A tryptophan sits in a loop of the target, a glutaredoxin domain-containing protein from Gammaproteobacteria, just ahead of a cysteine, a threonine and a tyrosine. A 72-residue helical minibinder is modelled against this site.

Target sequence: MTDTKHRDPLSVQELIASSAHPVTLFSLSWCTYCHAAKQLFRQLNVACRVVELDTGEYREPVLNQRLRKELHHMTGSNTLPQVFVGAESVGGYTDTQAALRSGRLKKLLEPYAITLPAGSSR

Starting binder: SNEDVSKEELKELAKLFEAKKARLIKLGKKKGDENMLDDIAMFDQQLKDFRKQGDRRGFKKVLLNFFNVFPQ

In silico complex, binder last:
């Protein structure tokens, strides 16, 4: 295989666009609000792509710094988690809870249809 | 429950946190390590939130996570 650097997602936008799931969750493994956000989507039976910035390939310092700066620019926040539905920023954990309560999260997810059920019916 | 974690133990751990936080902020500023400074700020905010909730278990968990992330 060749050495093309274009194979790796280089931006938050590319990570979101390449995801098989409508929800992308940017996370740190030690963050209690990140864990809470993962639990929220699990309880809702909504699959999400979790991008853990402090593990695996995203630990590489140059990539990590670039992604966190981009998240800050896009969201106005230095904190994690950061939740996206498609390209739309929902915000952090408390913003996501508020979006759930207000019906905004449901509206953002409507175009993507939710998973399903038949296997979960009982 | 909160009853499983003494206020005295939390006070001691919080003192250790404040001392290490101060040292790490100085180091982070010297090295220009913006991510470390942001992480410290997130730990600090999580501690404030659990203190406001009166959640001693959550408060202790955040402290232990901090010491695991910054072991030196």
């Amino acid at each position: 295989m060749t050495d093309t650097k274009h194979r790796d997602p280089l931006s938050v936008q590319e990570l979101i666009a390449s995801s098989a799931h409508p929800v992308t969750l940017f996370s740190l493994s030690w963050c209690t609000y990140c864990h809470a956000a993962k639990q929220l989507f699990r309880q809702l039976n909504v699959a999400c792509r979790v991008v853990e910035l402090d593990t695996g390939e995203y630990r590489e310092p140059v990539l990590n710094q670039r992604l966190r700066k981009e998240l800050h620019h896009m969201t106005g926040s230095n904190t994690l988690p950061q939740v996206f539905v498609g390209a739309e920023s929902v915000g952090g954990y408390t913003d996501t809870q508020a979006a759930l309560r207000s019906g905004r999260l449901k509206k953002l997810l409507e175009p993507y249809a939710i998973t399903l059920p038949a296997g979960s019916s009982r | 429950s909160n009853e499983d974690v003494s206020k005295e133990e939390l006070k001691e751990l919080a003192k250790l946190f404040e001392a290490k936080k101060a040292r790490l902020i100085k180091l982070g500023k010297k090295k220009g390590d913006e991510n470390m400074l942001d992480d410290i700020a997130m730990f600090d905010q999580q501690l404030k939130d659990f203190r406001k909730q009166g959640d001693r278990r959550g408060f202790k968990k955040v402290l232990l996570n901090f010491f695991n992330v910054f072991p030196q």

All structures and binding changes here are computed predictions, not measurements.

That tryptophan, target W30, is surrounded by binder D39, M42 and F43 from helix 2 and V69 from helix 3, while binder N65 hydrogen-bonds to its backbone. The early part of helix 2 meets target N64, R68 and N78, and the later part meets target T32 and Y33. Each mutant is built on the best design so far and compared with it.

## Mutant 1

Problem: What's the predicted binding outcome of D38E with F43G?

Solution: A large reduction. In the starting helix 2, D38 rests against target N78 and F43 against target W30, but the mutant cannot be placed reliably. Glycine removes an aromatic ring and tends to loosen helices, a plausible cause, although the longer glutamate may contribute.

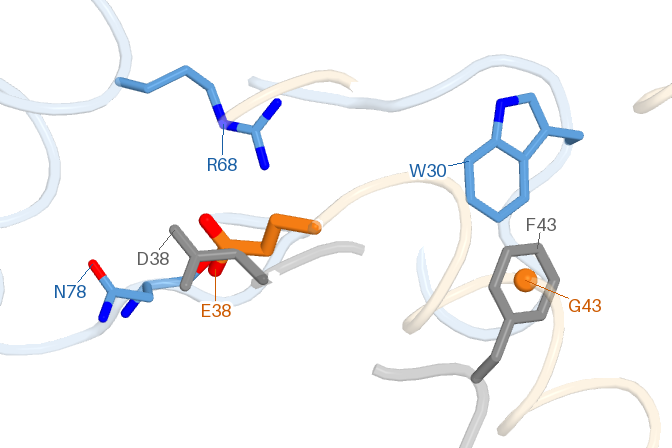
D38E and F43G near target W30, R68 and N78, with old side chains in gray, new ones in orange and target residues in blue. Only one of the repeated predictions is pictured each time, with dashes for its possible hydrogen bonds; the text goes by what most predictions agree on, which may be fewer bonds.

## Mutant 2

Problem: Does predicted binding get worse or better with Q46H and K61T?

Solution: Much worse, most likely. Binder Q46, in helix 2, hydrogen-bonds to the backbone and side chain of target T32 and lies against Y33. Histidine keeps only the Y33 contact. In helix 3, T61 grazes target T32, where K61 has no steady partner. Binder E34 gains a salt bridge to target K69, while binder D38 loses target N78. The missing hydrogen bonds probably outweigh the gain.

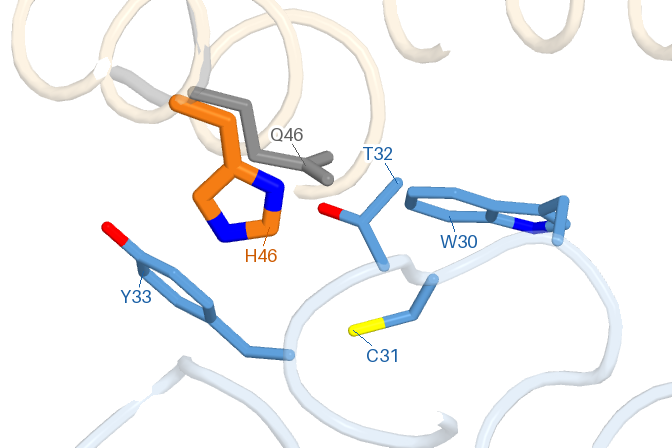
Q46H beside target W30, C31, T32 and Y33.

## Mutant 3

Problem: True or false: E34Q with F43L weakens predicted binding.

Solution: True, by a wide margin. Beforehand, binder E34 in helix 2 only brushes target K69, and F43 lies against target W30. Afterwards, no dependable binding arrangement emerges. Leucine may be a poor substitute for a flat ring beside tryptophan, though the two edits are not separated.

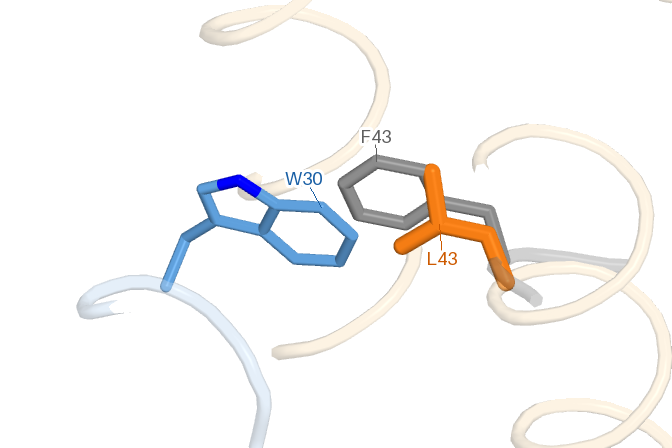
F43L next to target W30.

## Mutant 4

Problem: What do E34Y and D38N do to predicted binding?

Solution: They reduce it. Binder Y34 loses the faint contact with target K69, while N38 still rests on target N78. Both edits remove a negative charge from helix 2, which may lessen its attraction to target R68 and K69.

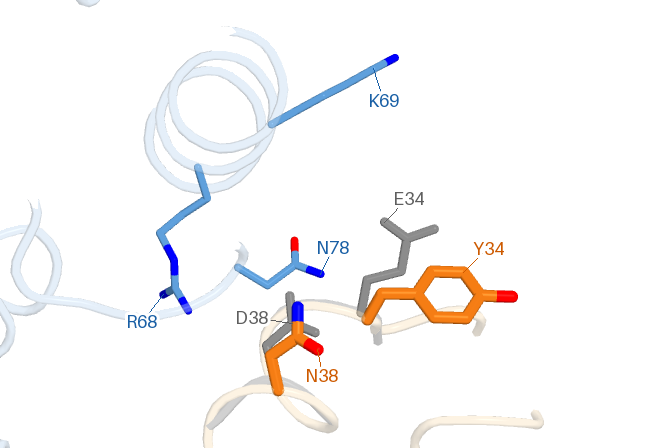
D38N and E34Y with target R68, K69 and N78.

## Mutant 5

Problem: Is binding expected to get worse or better with Q46H alone?

Solution: Far worse. The glutamine's contacts with target T32 and Y33 give way to an uncertain placement of the whole binder, so this edit is harmful without K61T. A flexible amide can both donate and accept hydrogen bonds, and the histidine ring probably cannot match its geometry here.

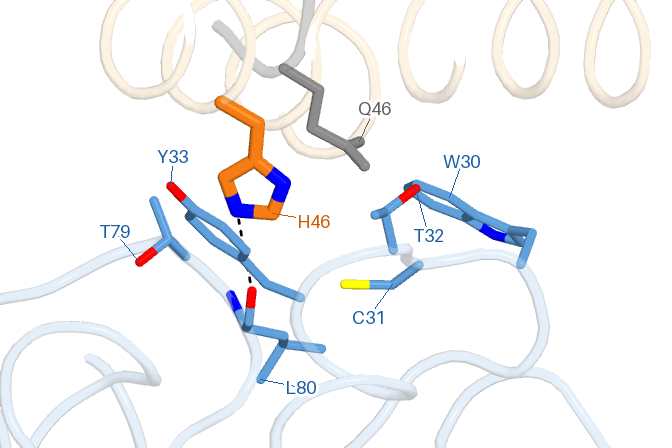
Q46H among target W30, C31, T32, Y33, T79 and L80.

## Mutant 6

Problem: True or false: A22K makes the design a weaker predicted binder.

Solution: False; its computed binding barely shifts. Neither alanine nor lysine at this helix 1 position holds a contact with the target, which fits the outcome. The starting binder remains the best design so far.

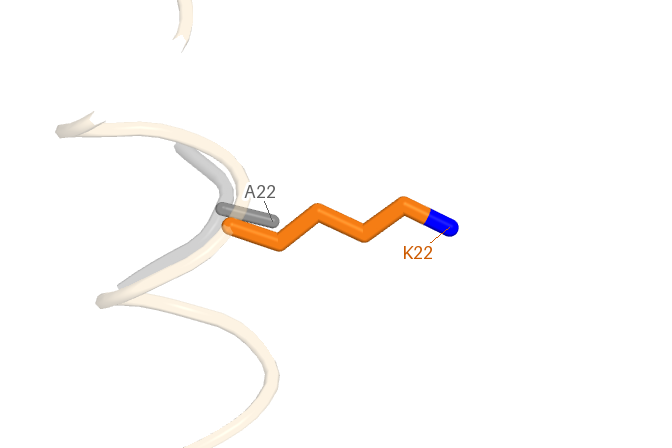
A22K, with no target residue close enough to be drawn.

## Mutant 7

Problem: What's the modelled binding outcome of D39N with F43M?

Solution: A steep reduction. Binder D39 and F43 both lie against target W30, and D39 forms a salt bridge with target R68. The mutant has no well-defined position on the target. Asparagine lacks the charge for that bridge and methionine lacks the ring, so either loss could be responsible.

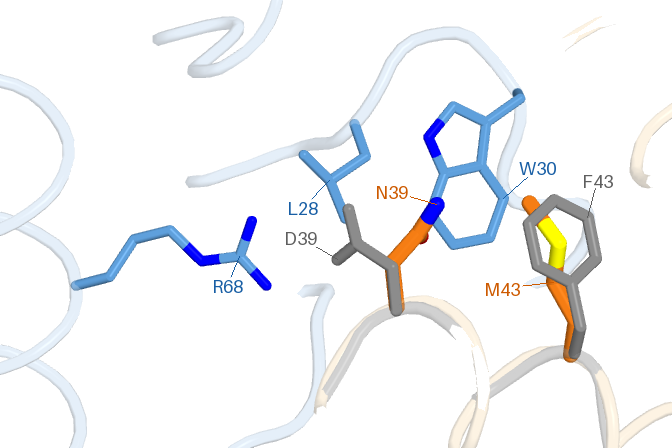
D39N and F43M laid onto the earlier design's pose, near target L28, W30 and R68.

## Mutant 8

Problem: Can you tell whether predicted binding gets worse or better with N35Y and D49Y?

Solution: Much worse, most likely. These helix 2 residues flank the interface: N35 hydrogen-bonds to target N64 and leans on R68, while D49 hydrogen-bonds to target Y33. With tyrosines in their place, the complex becomes uncertain. The rings may crowd the site or put their hydroxyls beyond the old partners.

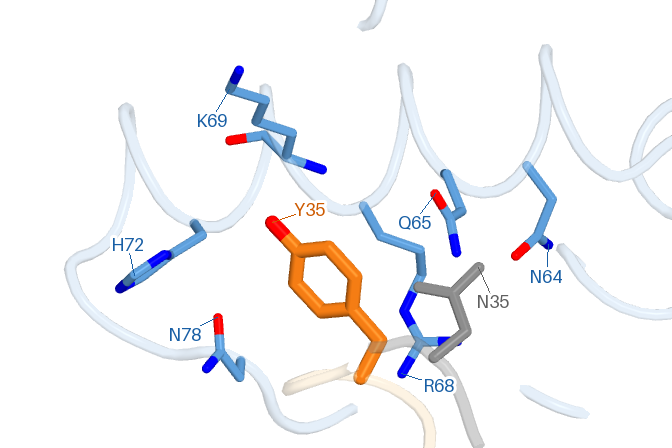
N35Y with target N64, Q65, R68, K69, H72 and N78.

## Mutant 9

Problem: True or false: N35Y with D39V weakens modelled binding.

Solution: True, it becomes far weaker. The edits replace the binder's hydrogen-bond partner for target N64 and its salt-bridge partner for target R68, and no trustworthy arrangement remains. Valine cannot pair with arginine's charge, but the bulky tyrosine may share the blame.

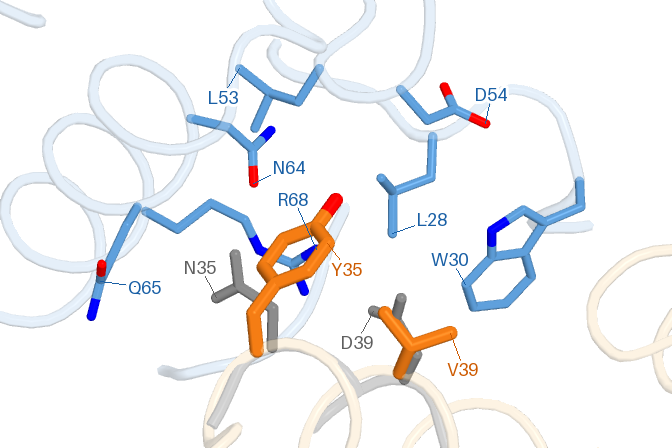
N35Y and D39V overlaid on the earlier design's pose, with target residues including W30, N64, Q65 and R68.

## Mutant 10

Problem: What happens to predicted binding with F43M and Q46I?

Solution: It falls sharply. Binder F43 meets target W30 and binder Q46 meets target T32 and Y33, whereas the mutant's contacts cannot be assigned with confidence. Isoleucine's side chain makes no hydrogen bonds, which may compound the loss of the phenyl ring.

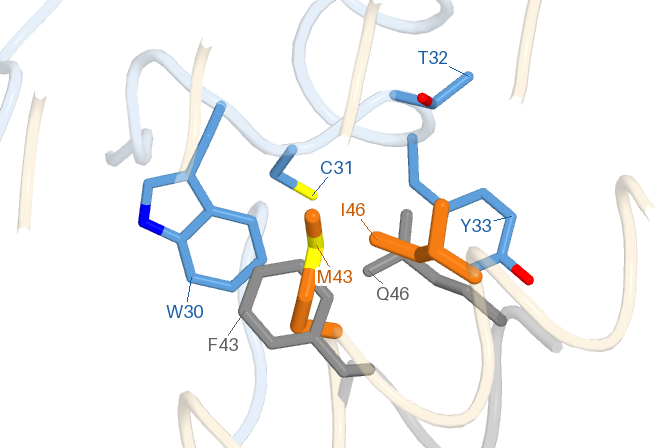
Q46I and F43M beside target W30, C31, T32 and Y33.

## Mutant 11

Problem: Does computed binding get worse or better with N68R?

Solution: Better, most likely. Binder position 68, in helix 3, has no lasting target contact as asparagine or as arginine, so the contacts do not explain the gain. N68R is carried forward in the best design so far.

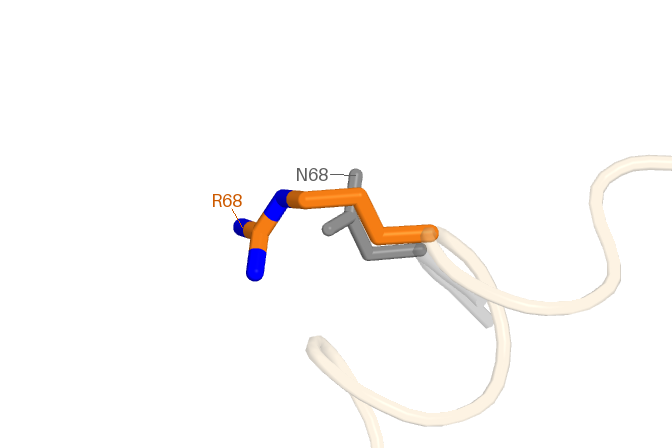
Binder edit N68R, with no target residue near enough to be shown.

## Mutant 12

Problem: True or false: G28A with N35V weakens predicted binding.

Solution: False, it is predicted to become stronger. Binder V35 gives up the hydrogen bond to target N64 and nestles against target Q65 and R68. A compact nonpolar group may suit the carbon stretches of those long side chains. Binder position 28 has no steady target contact either way, but alanine could stabilize helix 1. Neither edit can be credited alone, and both join N68R in the best design so far.

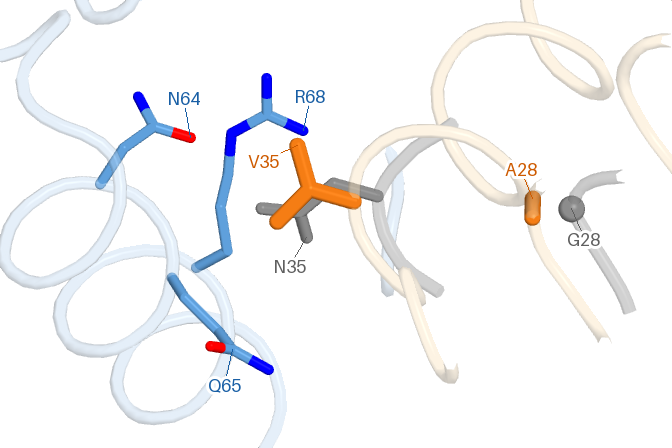
N35V and G28A, with target N64, Q65 and R68.

## Mutant 13

Problem: What's the expected binding outcome of F43I with D49F?

Solution: A large reduction. The binder loses the ring that meets target W30 and the carboxylate that hydrogen-bonds to target Y33, and its placement becomes unreliable. Branched isoleucine may fit poorly against tryptophan, and phenylalanine cannot replace aspartate's hydrogen bond.

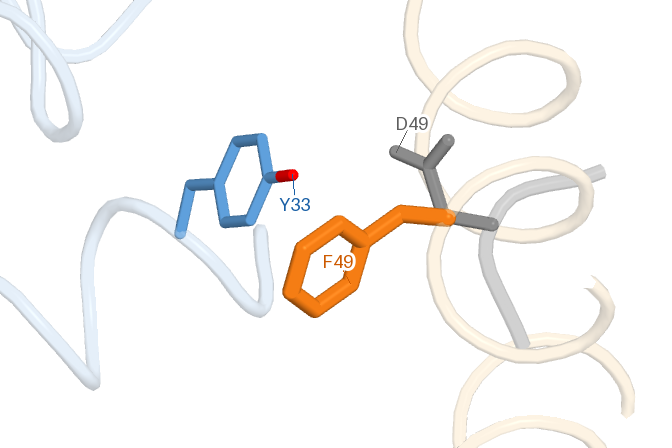
D49F next to target Y33.

## Mutant 14

Problem: Is predicted binding worse or better with V35R and D49F?

Solution: Far worse, most likely. Binder V35 lies against target Q65 and R68, and D49 bonds to target Y33, but the mutant finds no convincing fit. An arginine at 35 could be repelled by target R68. D49F also appears in the previous mutant, making it a suspect, though it is never tried alone.

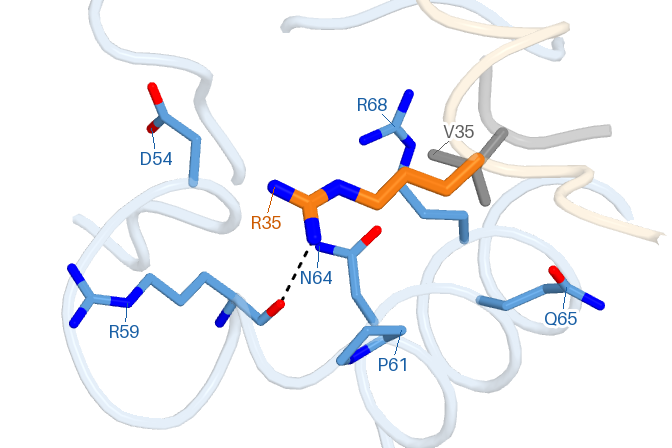
V35R among target D54, R59, P61, N64, Q65 and R68.

## Mutant 15

Problem: True or false: F50W with G58L makes the design a weaker predicted binder.

Solution: False, modelled binding strengthens. In helix 2, F50 rests on target T32. W50 keeps that contact, adds a hydrogen bond to T32 and reaches target Y33, as suits a larger ring system with an NH donor. In helix 3, L58 brushes target T32, where glycine has no steady contact, and binder Q46 now also meets target C31. Tryptophan looks the likelier contributor, but the edits are not separated. Both are carried forward.

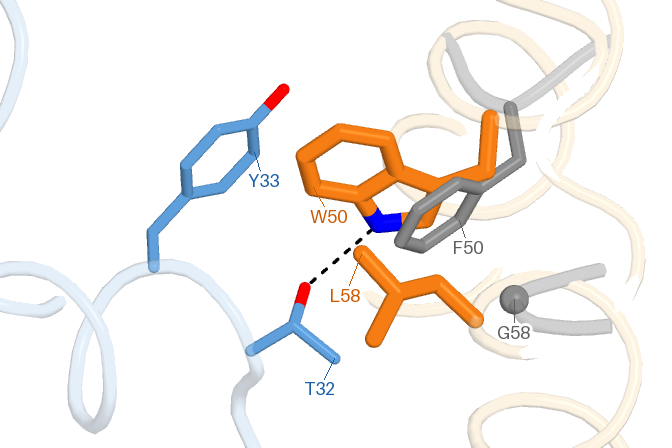
F50W and G58L beside target T32 and Y33.

## Mutant 16

Problem: What do binder edits D39K and R68T do to predicted binding?

Solution: They reduce it greatly. Binder D39 contacts target W30 and pairs with target R68, while the binder's own R68 by now skims W30. The mutant cannot be positioned with confidence. Lysine probably turns the salt bridge into a repulsion, and R68T also removes an arginine that helps in mutant 11.

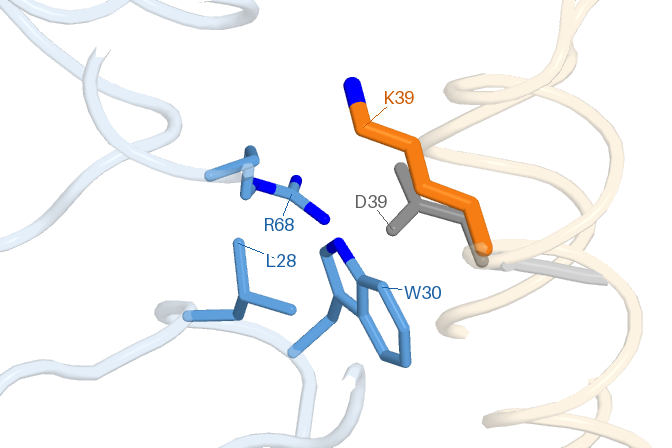
D39K laid onto the earlier design's pose, with target L28, W30 and R68.

## Mutant 17

Problem: Does modelled binding get worse or better with Q46T and L58Y?

Solution: Much worse, most likely. Binder Q46 hydrogen-bonds to target T32 and lies against C31 and Y33, whereas T46 only grazes T32 and Y33. Binder Y58 loses leucine's light touch on target T32. Threonine is polar but probably too short to stand in for glutamine, although the tyrosine may also matter.

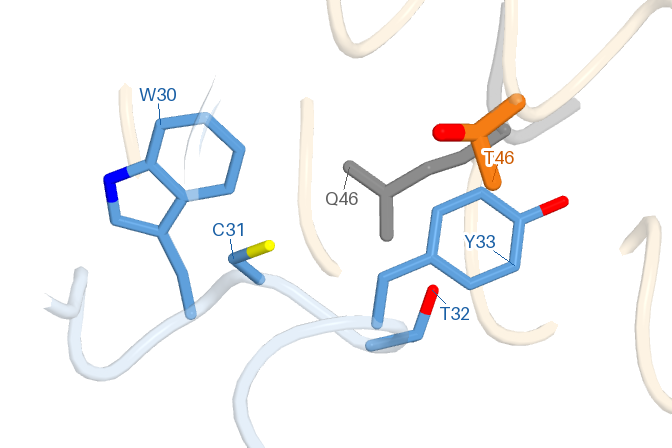
Q46T near target W30, C31, T32 and Y33.

## What this target wants

The best design overall is mutant 15, which carries G28A, N35V, F50W, G58L and N68R. It is predicted to bind far better than the start, with a confidently modelled interface.

Final binder: SNEDVSKEELKELAKLFEAKKARLIKLAKKKGDEVMLDDIAMFDQQLKDWRKQGDRRLFKKVLLNFFRVFPQ

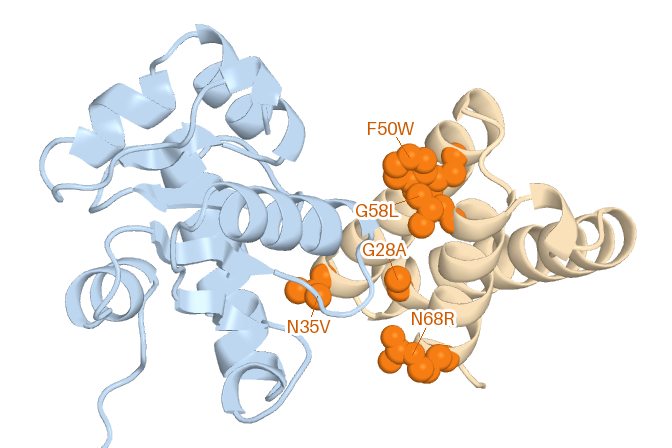
The whole final complex, with the target in pale blue, the binder in pale orange and side chains that differ from the start as orange spheres.

The predictions favor a largely nonpolar cradle for target W30, formed by binder M42, F43 and V69, with binder N65 hydrogen-bonding to the tryptophan's backbone. M42 also reaches target L28, T79 and L80. Since M42, N65 and V69 are never edited, their value is inferred from contacts alone.

Around that cradle, they favor polar side chains of the proper length and charge: aspartate at binder 38 for target N78, aspartate at 39 for target R68, glutamine at 46 for target T32, and aspartate at 49 for target Y33. At the edges they favor a compact valine at 35 and a tryptophan at 50, each alongside its companion edit, A28 and L58 respectively. Arginine at binder 68 helps for no evident structural reason.

The predictions argue against replacing binder F43 with a nonaromatic residue, removing or reversing the charge at 39, and putting bulky side chains at 35 or 49, though all of this rests on paired edits. The clearest warning concerns Q46: every mutant that replaces it is predicted to bind far worse, and histidine there is enough on its own.